The target is a STAS domain-containing protein from Micromonospora. Its site is a patch of helices and adjoining loops, approached here by an antibody Fv in a ranked series of variants. All structures and binding effects come from computation, and none has been measured.

Target sequence: MDRSDPAVPVIGVGGDLAYATAAPLRAEVDRLLAGRPATLVLDFADLLFLDSTGLSVIVHAWREGQQVGTRIELRAVPRFLETILDLTGVTGLLDRAPVDDRTGPPATGSAASA

Starting Fv: VH: QVQLVQSGAEVKKPGASVKVSCKASGYTLHFILVHWVRQAPGQGLEWMGYILFQLDGPKYNEKFRGKATMTSDTSASTAYMELSSLRSDDTAVYYCAREIVEQDYIDYWGQGTTVTVSS VL: DIVMTQSPSTLSASVGDRVTITCKASQDVPDDVAWYQQKPGKAPKLLISDASTLQSGVPSRFSGSGSGTEFTLTISSLQPDDFATYFCQQPRSTPYTFGQGTKLEIK

In silico complex, binder last:
Amino acid sequence: MDRSDPAVPVIGVGGDLAYATAAPLRAEVDRLLAGRPATLVLDFADLLFLDSTGLSVIVHAWREGQQVGTRIELRAVPRFLETILDLTGVTGLLDRAPVDDRTGPPATGSAASA
Amino acid sequence: QVQLVQSGAEVKKPGASVKVSCKASGYTLHFILVHWVRQAPGQGLEWMGYILFQLDGPKYNEKFRGKATMTSDTSASTAYMELSSLRSDDTAVYYCAREIVEQDYIDYWGQGTTVTVSS
Amino acid sequence: DIVMTQSPSTLSASVGDRVTITCKASQDVPDDVAWYQQKPGKAPKLLISDASTLQSGVPSRFSGSGSGTEFTLTISSLQPDDFATYFCQQPRSTPYTFGQGTKLEIK
């Protein structure tokens, strides 16, 4: 992924994405989607562990991206996450083109990542 | 200590069905895959598929699509495999086995369930 | 499907021998291969993951090596408890596949 492209925001997701750590990621996703970028990238190069709460944040990012016309792109997906996304059908959701059917909300403050 | 305890041996006639259970002990926060593997008498190991235990999401070896149905019941800590339309060549030992999704390998096996199909 | 081919199918050896079992994959499986030991009437037991990572509680006389398409399991000094059937397995892509097995017998 080209980190030098200022038009594409990137969130690095490392360590655990789970119950105790999911809220900061959700908040950062909401903040960046307020700007209605064409694409928002979630980078999982350092991800070690995922539970169902963590999975729900990925689905949340996709759902909110659909509403504002933002494509959610996953980068550096480890095999265990790819397996989970495939078996739950989330991979199929992420392949769909976004449909912009509303004006995005105002930007909010950033939150710490997980 | 992780343990997978399978239901007991079954003797069935051709055309019947059988449902094998696999009860997991030991709590984990990780997503797990429960694999099903068969071993016909005197033969090697054949992967039948797995299920994402916490979310009841199966994936089948295409050879067994329509023959095997895999489900899970998280409240009972149990995975199930049902075999339909049994034939004599379905006679085998059927194992369940666990993989913690982050590991990408099976770390524990159940004791096996012998299913015998005879007329 | 990735075919896993083991050699030899049967290996006769004596206590104290060094033995090597080879597993060849029909496609590249970088370092994902697992090795299992199975004794008669028992479930398989994991010995080695990721081609070379020895599992907890497995004696250090067991070792694994290889990458890509060729993998080996080595027992450096065979013990009576080691007479069993050994399987390699690729967990890289579905359908997951096992080698046909190598039966290690006392000479």

Antibody residues carry H: or L: for the heavy or light chain and are numbered sequentially along each. Target residues have no prefix. Each trial is compared with the working design, the best variant so far.

Trial 1 makes the swap H:H30Y in CDR-H1, where histidine rests against F49. It is expected to hurt badly. The variant has no reliable bound model, but the larger ring may simply not fit.

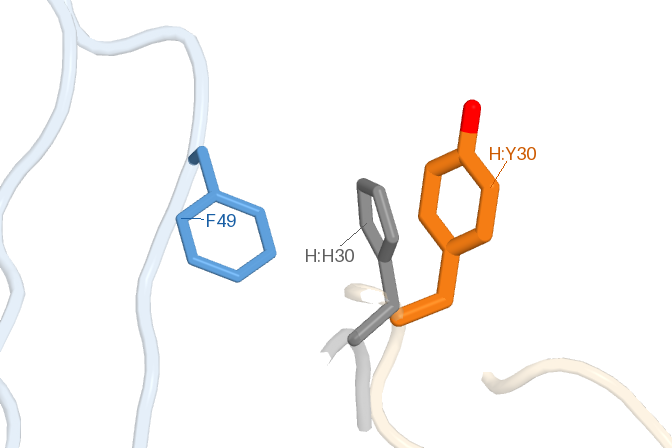
H:H30Y beside F49, with the old side chain gray, the new one orange and target residues blue. Here and below, any dashes link polar atoms that lie close in one sampled model; some don't hold up in repeat predictions, and the text doesn't count them.

Trial 2 combines H:L33I/H:Y50K/H:G57D. The leucine contacts T83, while in CDR-H2 the tyrosine lies against L87 and the glycine grazes it. The result is a far poorer predicted binder, and its placement is uncertain. Losing an aromatic ring and adding charges around a leucine could be costly, though no single swap can be blamed.

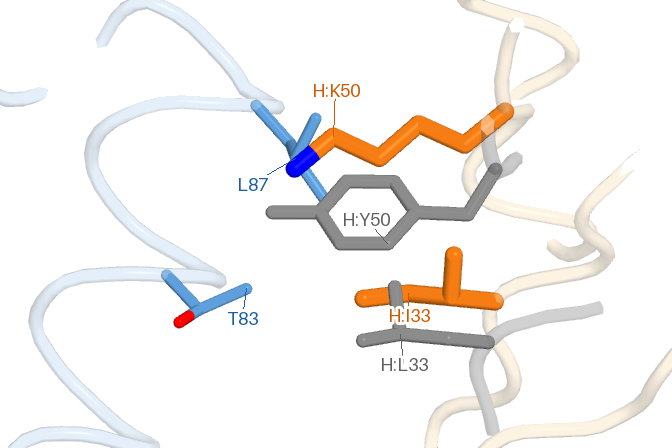
H:L33I/H:Y50K with T83 and L87.

Trial 3 tries H:F31A/H:G57E/H:E102D. Besides the glycine near L87, this changes a phenylalanine touching L50, D51, S52 and I84, and a CDR-H3 glutamate that contacts F49 and F80 and hydrogen-bonds to the L50 backbone. The set is predicted to be strongly deleterious. No dependable complex emerges, but alanine removes much packing surface, and aspartate may be too short for the hydrogen bond.

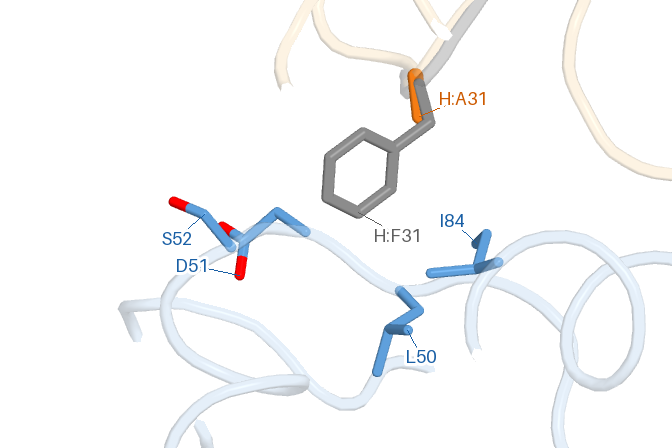
H:F31A, overlaid on the earlier design's pose, with L50, D51, S52 and I84.

Trial 4 turns to CDR-L3 with L:P91S, at a proline whose backbone hydrogen-bonds to R79. This is expected to help, and serine joins the working design. The same bond persists, so the contacts do not explain the gain. Perhaps the loop settles more comfortably without proline's rigid ring.

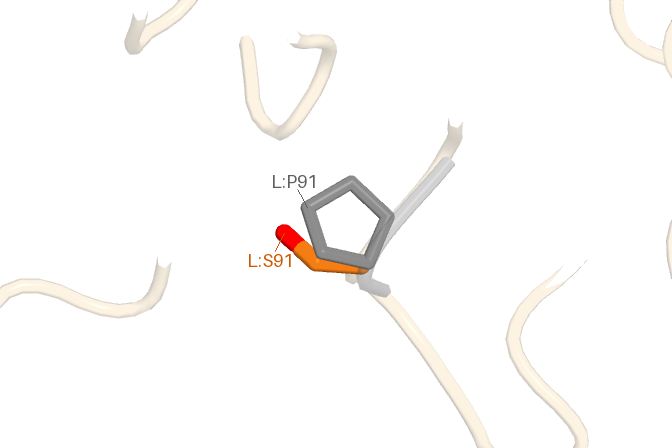
A close view of L:P91S.

Trial 5 tests H:E102I, replacing the glutamate that meets F49, F80 and the L50 backbone. The variant is expected to be a much weaker binder and cannot be placed with confidence. Isoleucine might seem suited to two phenylalanines, but its side chain cannot hydrogen-bond, which probably matters here.

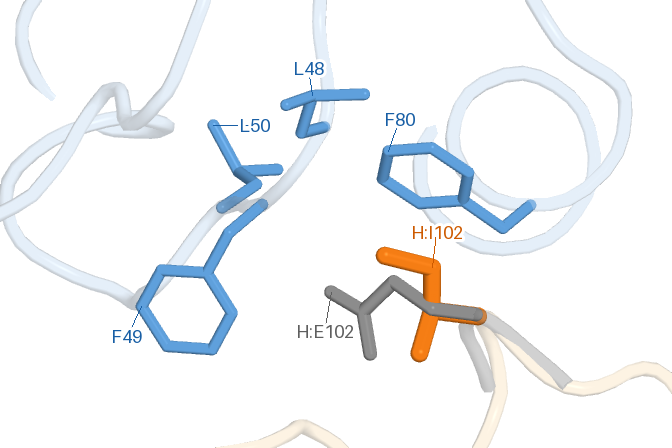
H:E102I among L48, F49, L50 and F80.

Trial 6 makes H:D104Q in CDR-H3, where the aspartate now only brushes R79. The swap is predicted to be neutral and is set aside. Glutamine lies against both R79 and F80, but the added contact may just offset the loss of a negative charge near arginine.

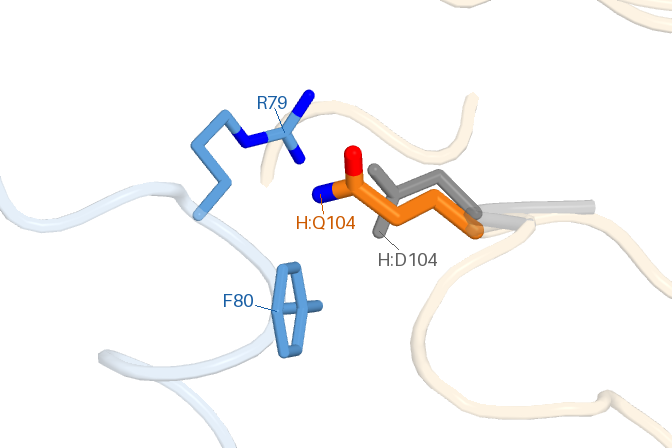
H:D104Q next to R79 and F80.

Trial 7 introduces L:R92K. This arginine hydrogen-bonds to R79 through its backbone while bringing a like charge close to it. Predicted binding hardly moves, so arginine stays. Lysine makes little contact with R79, but H:D104 now packs against that residue and L:Y96 hydrogen-bonds to it, suggesting an even trade.

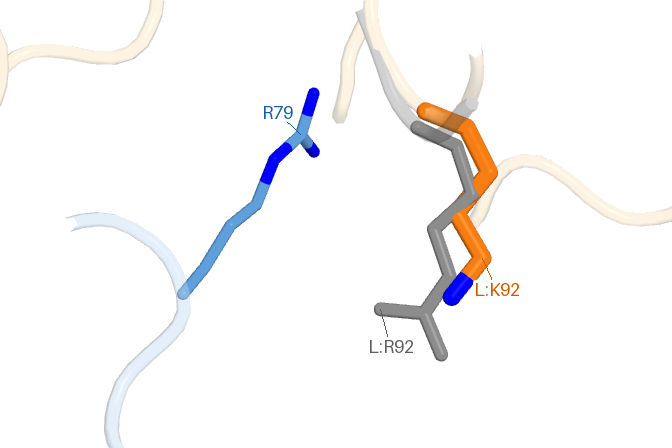
L:R92K near R79.

Trial 8 groups H:K59M/H:E102Y/L:R92G. The lysine skims L87, the glutamate reaches past F49 and F80 to L50, and the arginine's backbone holds R79. Together the swaps are expected to hurt greatly, leaving no trustworthy bound structure. Losing the glutamate is a plausible cause given trial 5, though the other swaps may contribute.

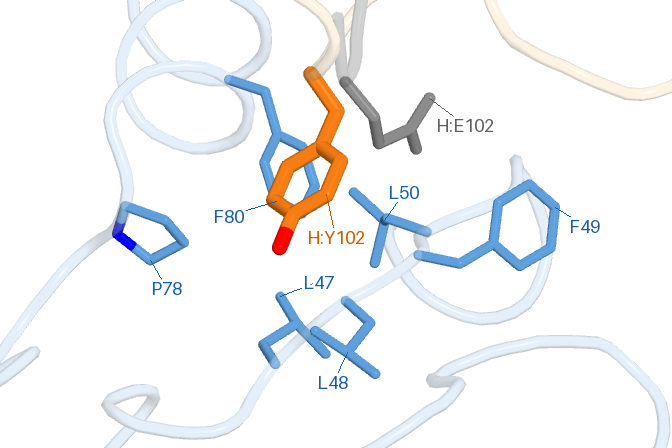
H:E102Y, superimposed on the earlier design's pose, with L47, L48, F49, L50, P78 and F80.

Trial 9 applies H:L52M/H:E102F/L:R92E, changing the same partners of L50 and R79 along with a CDR-H2 leucine that touches I84 and L87. This is a much poorer predicted binder, with unresolved contacts. A negative charge near R79 looks attractive on paper, but any benefit seems overwhelmed, possibly by the loss of H:E102.

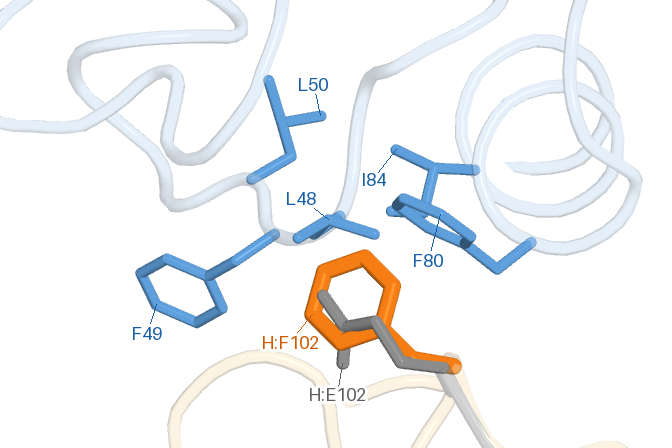
H:E102F, laid over the earlier design's pose, with L48, F49, L50, F80 and I84.

Trial 10 makes L:S91Y, at the serine whose backbone bonds to R79. It is expected to make little difference, and serine is retained. Tyrosine keeps that bond, H:D104 and L:Y96 pick up contacts with R79, and the charge of L:R92 no longer sits close to it. Since such different side chains fare alike, the earlier gain probably came from removing proline.

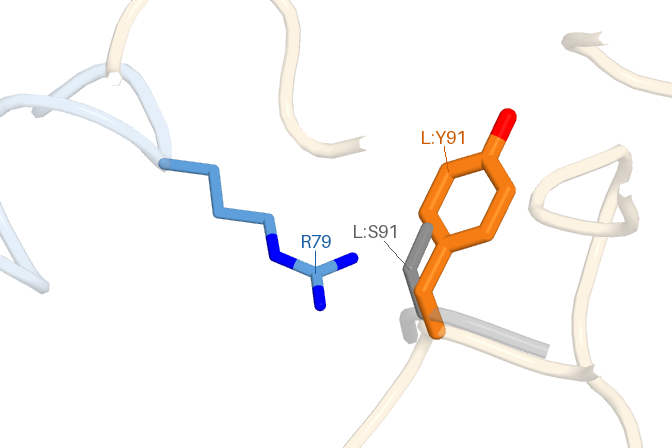
L:S91Y alongside R79.

Trial 11 puts H:D104Y at the aspartate on the fringe of R79. The predicted effect is neutral, leaving the working design unchanged. Tyrosine packs against R79 and F80 and hydrogen-bonds to the F80 backbone, while H:E102 loses its bond to L50. Gain and loss may cancel.

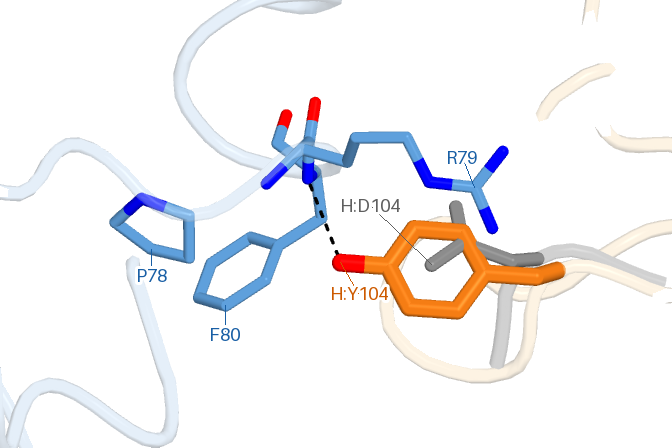
H:D104Y with P78, R79 and F80.

Trial 12 tries H:G57K, at the CDR-H2 glycine that scarcely reaches L87. This variant is expected to be a far stronger binder and becomes the working design. Lysine lies against L87, although H:L55 loses contact with T88. Its long hydrocarbon stem likely covers the leucine while its charged tip stays in water. The acidic residues tried here came with other swaps, so the role of charge remains open.

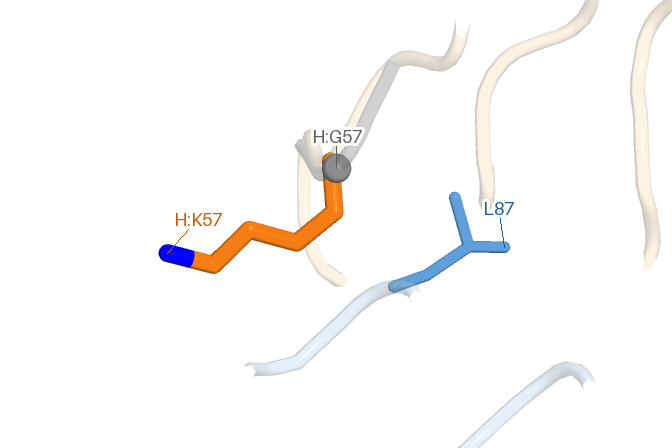
H:G57K beside L87.

Trial 13 combines H:L29F/H:E102N/L:V33L. The leucine grazes F49, the glutamate engages F49, L50 and F80, and the valine has no consistent target contact. The combination is predicted to be highly deleterious. Phenylalanine gains packing against F49, but asparagine keeps only the F80 contact. Its shorter, uncharged side chain may be the problem, though the trial does not isolate it.

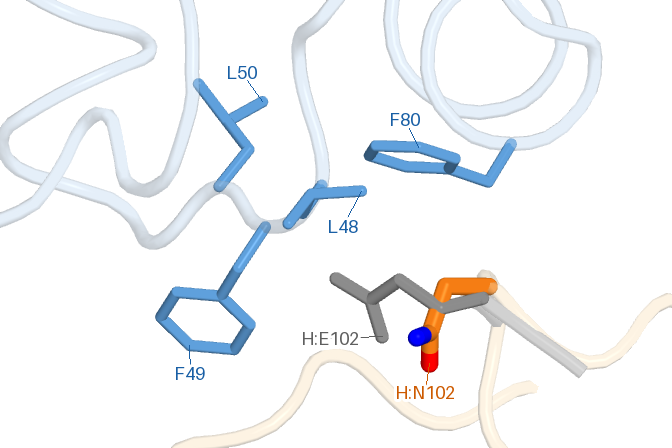
H:E102N with L48, F49, L50 and F80.

Trial 14 repeats H:D104Y with H:K57 now in place and the aspartate lightly touching R79 and F80. It is expected neither to help nor to hurt, and is not kept. Tyrosine packs against both residues and hydrogen-bonds to their backbones, so the richer contacts do not account for the flat result.

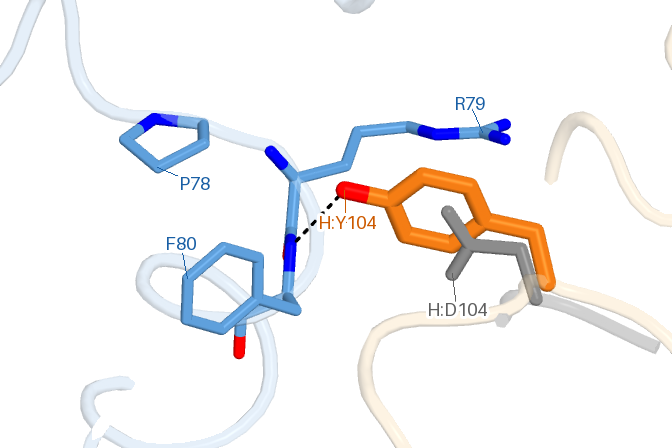
H:D104Y near P78, R79 and F80.

Trial 15 makes H:L29S/H:H30G/H:D104Y. The leucine brushes F49, the histidine rests on it, and the aspartate sits at the edge of R79 and F80. The result is a better predicted binder, and all three swaps carry forward. Serine grazes F49 and D51, glycine grazes those and L50, and tyrosine repeats its contacts from trial 14. Because tyrosine alone is neutral, the smaller CDR-H1 residues may let that loop seat more easily, by themselves or in concert with it. That would also fit the cost of extra bulk in trial 1.

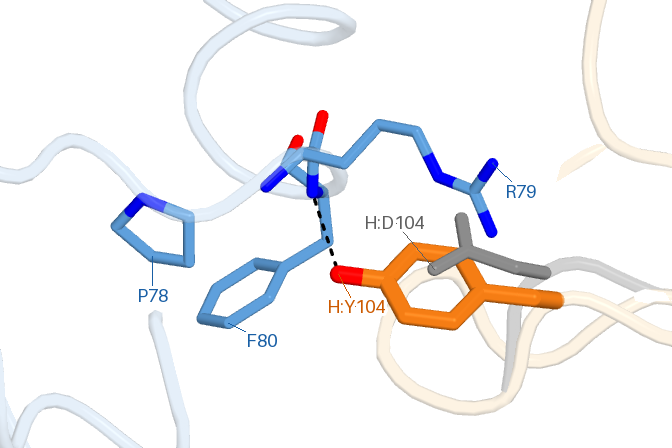
H:D104Y alongside P78, R79 and F80.

Trial 16 tests H:E102Y by itself, at the glutamate that packs against F49 and F80 and bonds to L50. It is expected to hurt severely, so glutamate stays. Tyrosine still touches both phenylalanines, but the L50 bond disappears, as do the hydrogen bonds from H:Y104 and L:R92 to R79. The ring apparently fails to replace the polar contact and disturbs the wider interface too.

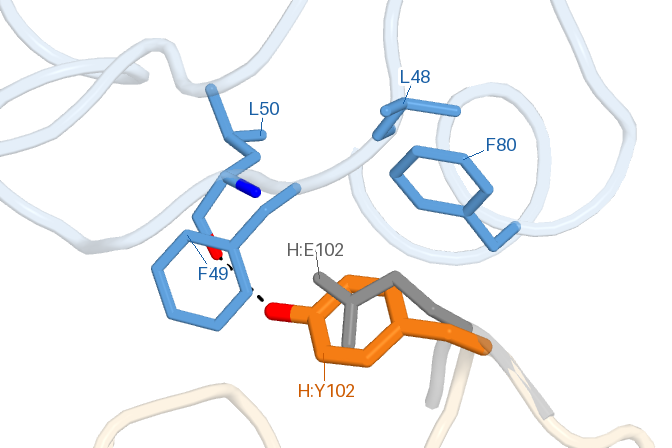
H:E102Y amid L48, F49, L50 and F80.

The best design overall comes from trial 15 and carries H:L29S/H:H30G/H:G57K/H:D104Y/L:P91S. It is a far better predicted binder than the start, and its interface is modelled with confidence.

Final Fv: VH: QVQLVQSGAEVKKPGASVKVSCKASGYTSGFILVHWVRQAPGQGLEWMGYILFQLDKPKYNEKFRGKATMTSDTSASTAYMELSSLRSDDTAVYYCAREIVEQYYIDYWGQGTTVTVSS VL: DIVMTQSPSTLSASVGDRVTITCKASQDVPDDVAWYQQKPGKAPKLLISDASTLQSGVPSRFSGSGSGTEFTLTISSLQPDDFATYFCQQSRSTPYTFGQGTKLEIK

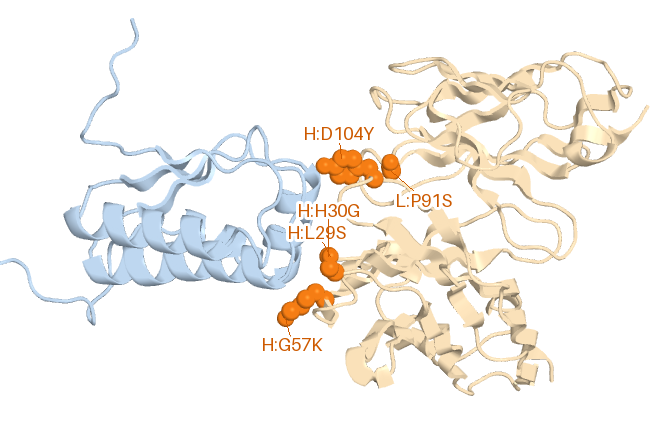
The whole final complex, with the target pale blue, the binder pale orange and side chains that differ from the start as orange spheres.

The predictions favor, most consistently, a glutamate at H:102, lying against F49 and F80 and reaching the L50 backbone. Hydrophobic packing surrounds it, with H:F31 across L50, D51, S52 and I84, and H:V101 against F80 and I84. L87 is covered by H:Y50, H:L52 and H:K57, where lysine in place of glycine gives the largest predicted gain. R79 takes a salt bridge from L:D32 and a backbone hydrogen bond from L:R92.

Around R79 the predictions are permissive: serine or tyrosine serves at L:91, arginine or lysine at L:92, and aspartate, glutamine or tyrosine at H:104, so extra contacts there need not mean a better design. Small residues at H:29 and H:30 are favored, at least alongside H:Y104. The predictions argue against proline at L:91, tyrosine at H:30 and every replacement tried for H:E102. Removing the rings of H:F31 or H:Y50 also looks risky, though that evidence comes only from combined swaps.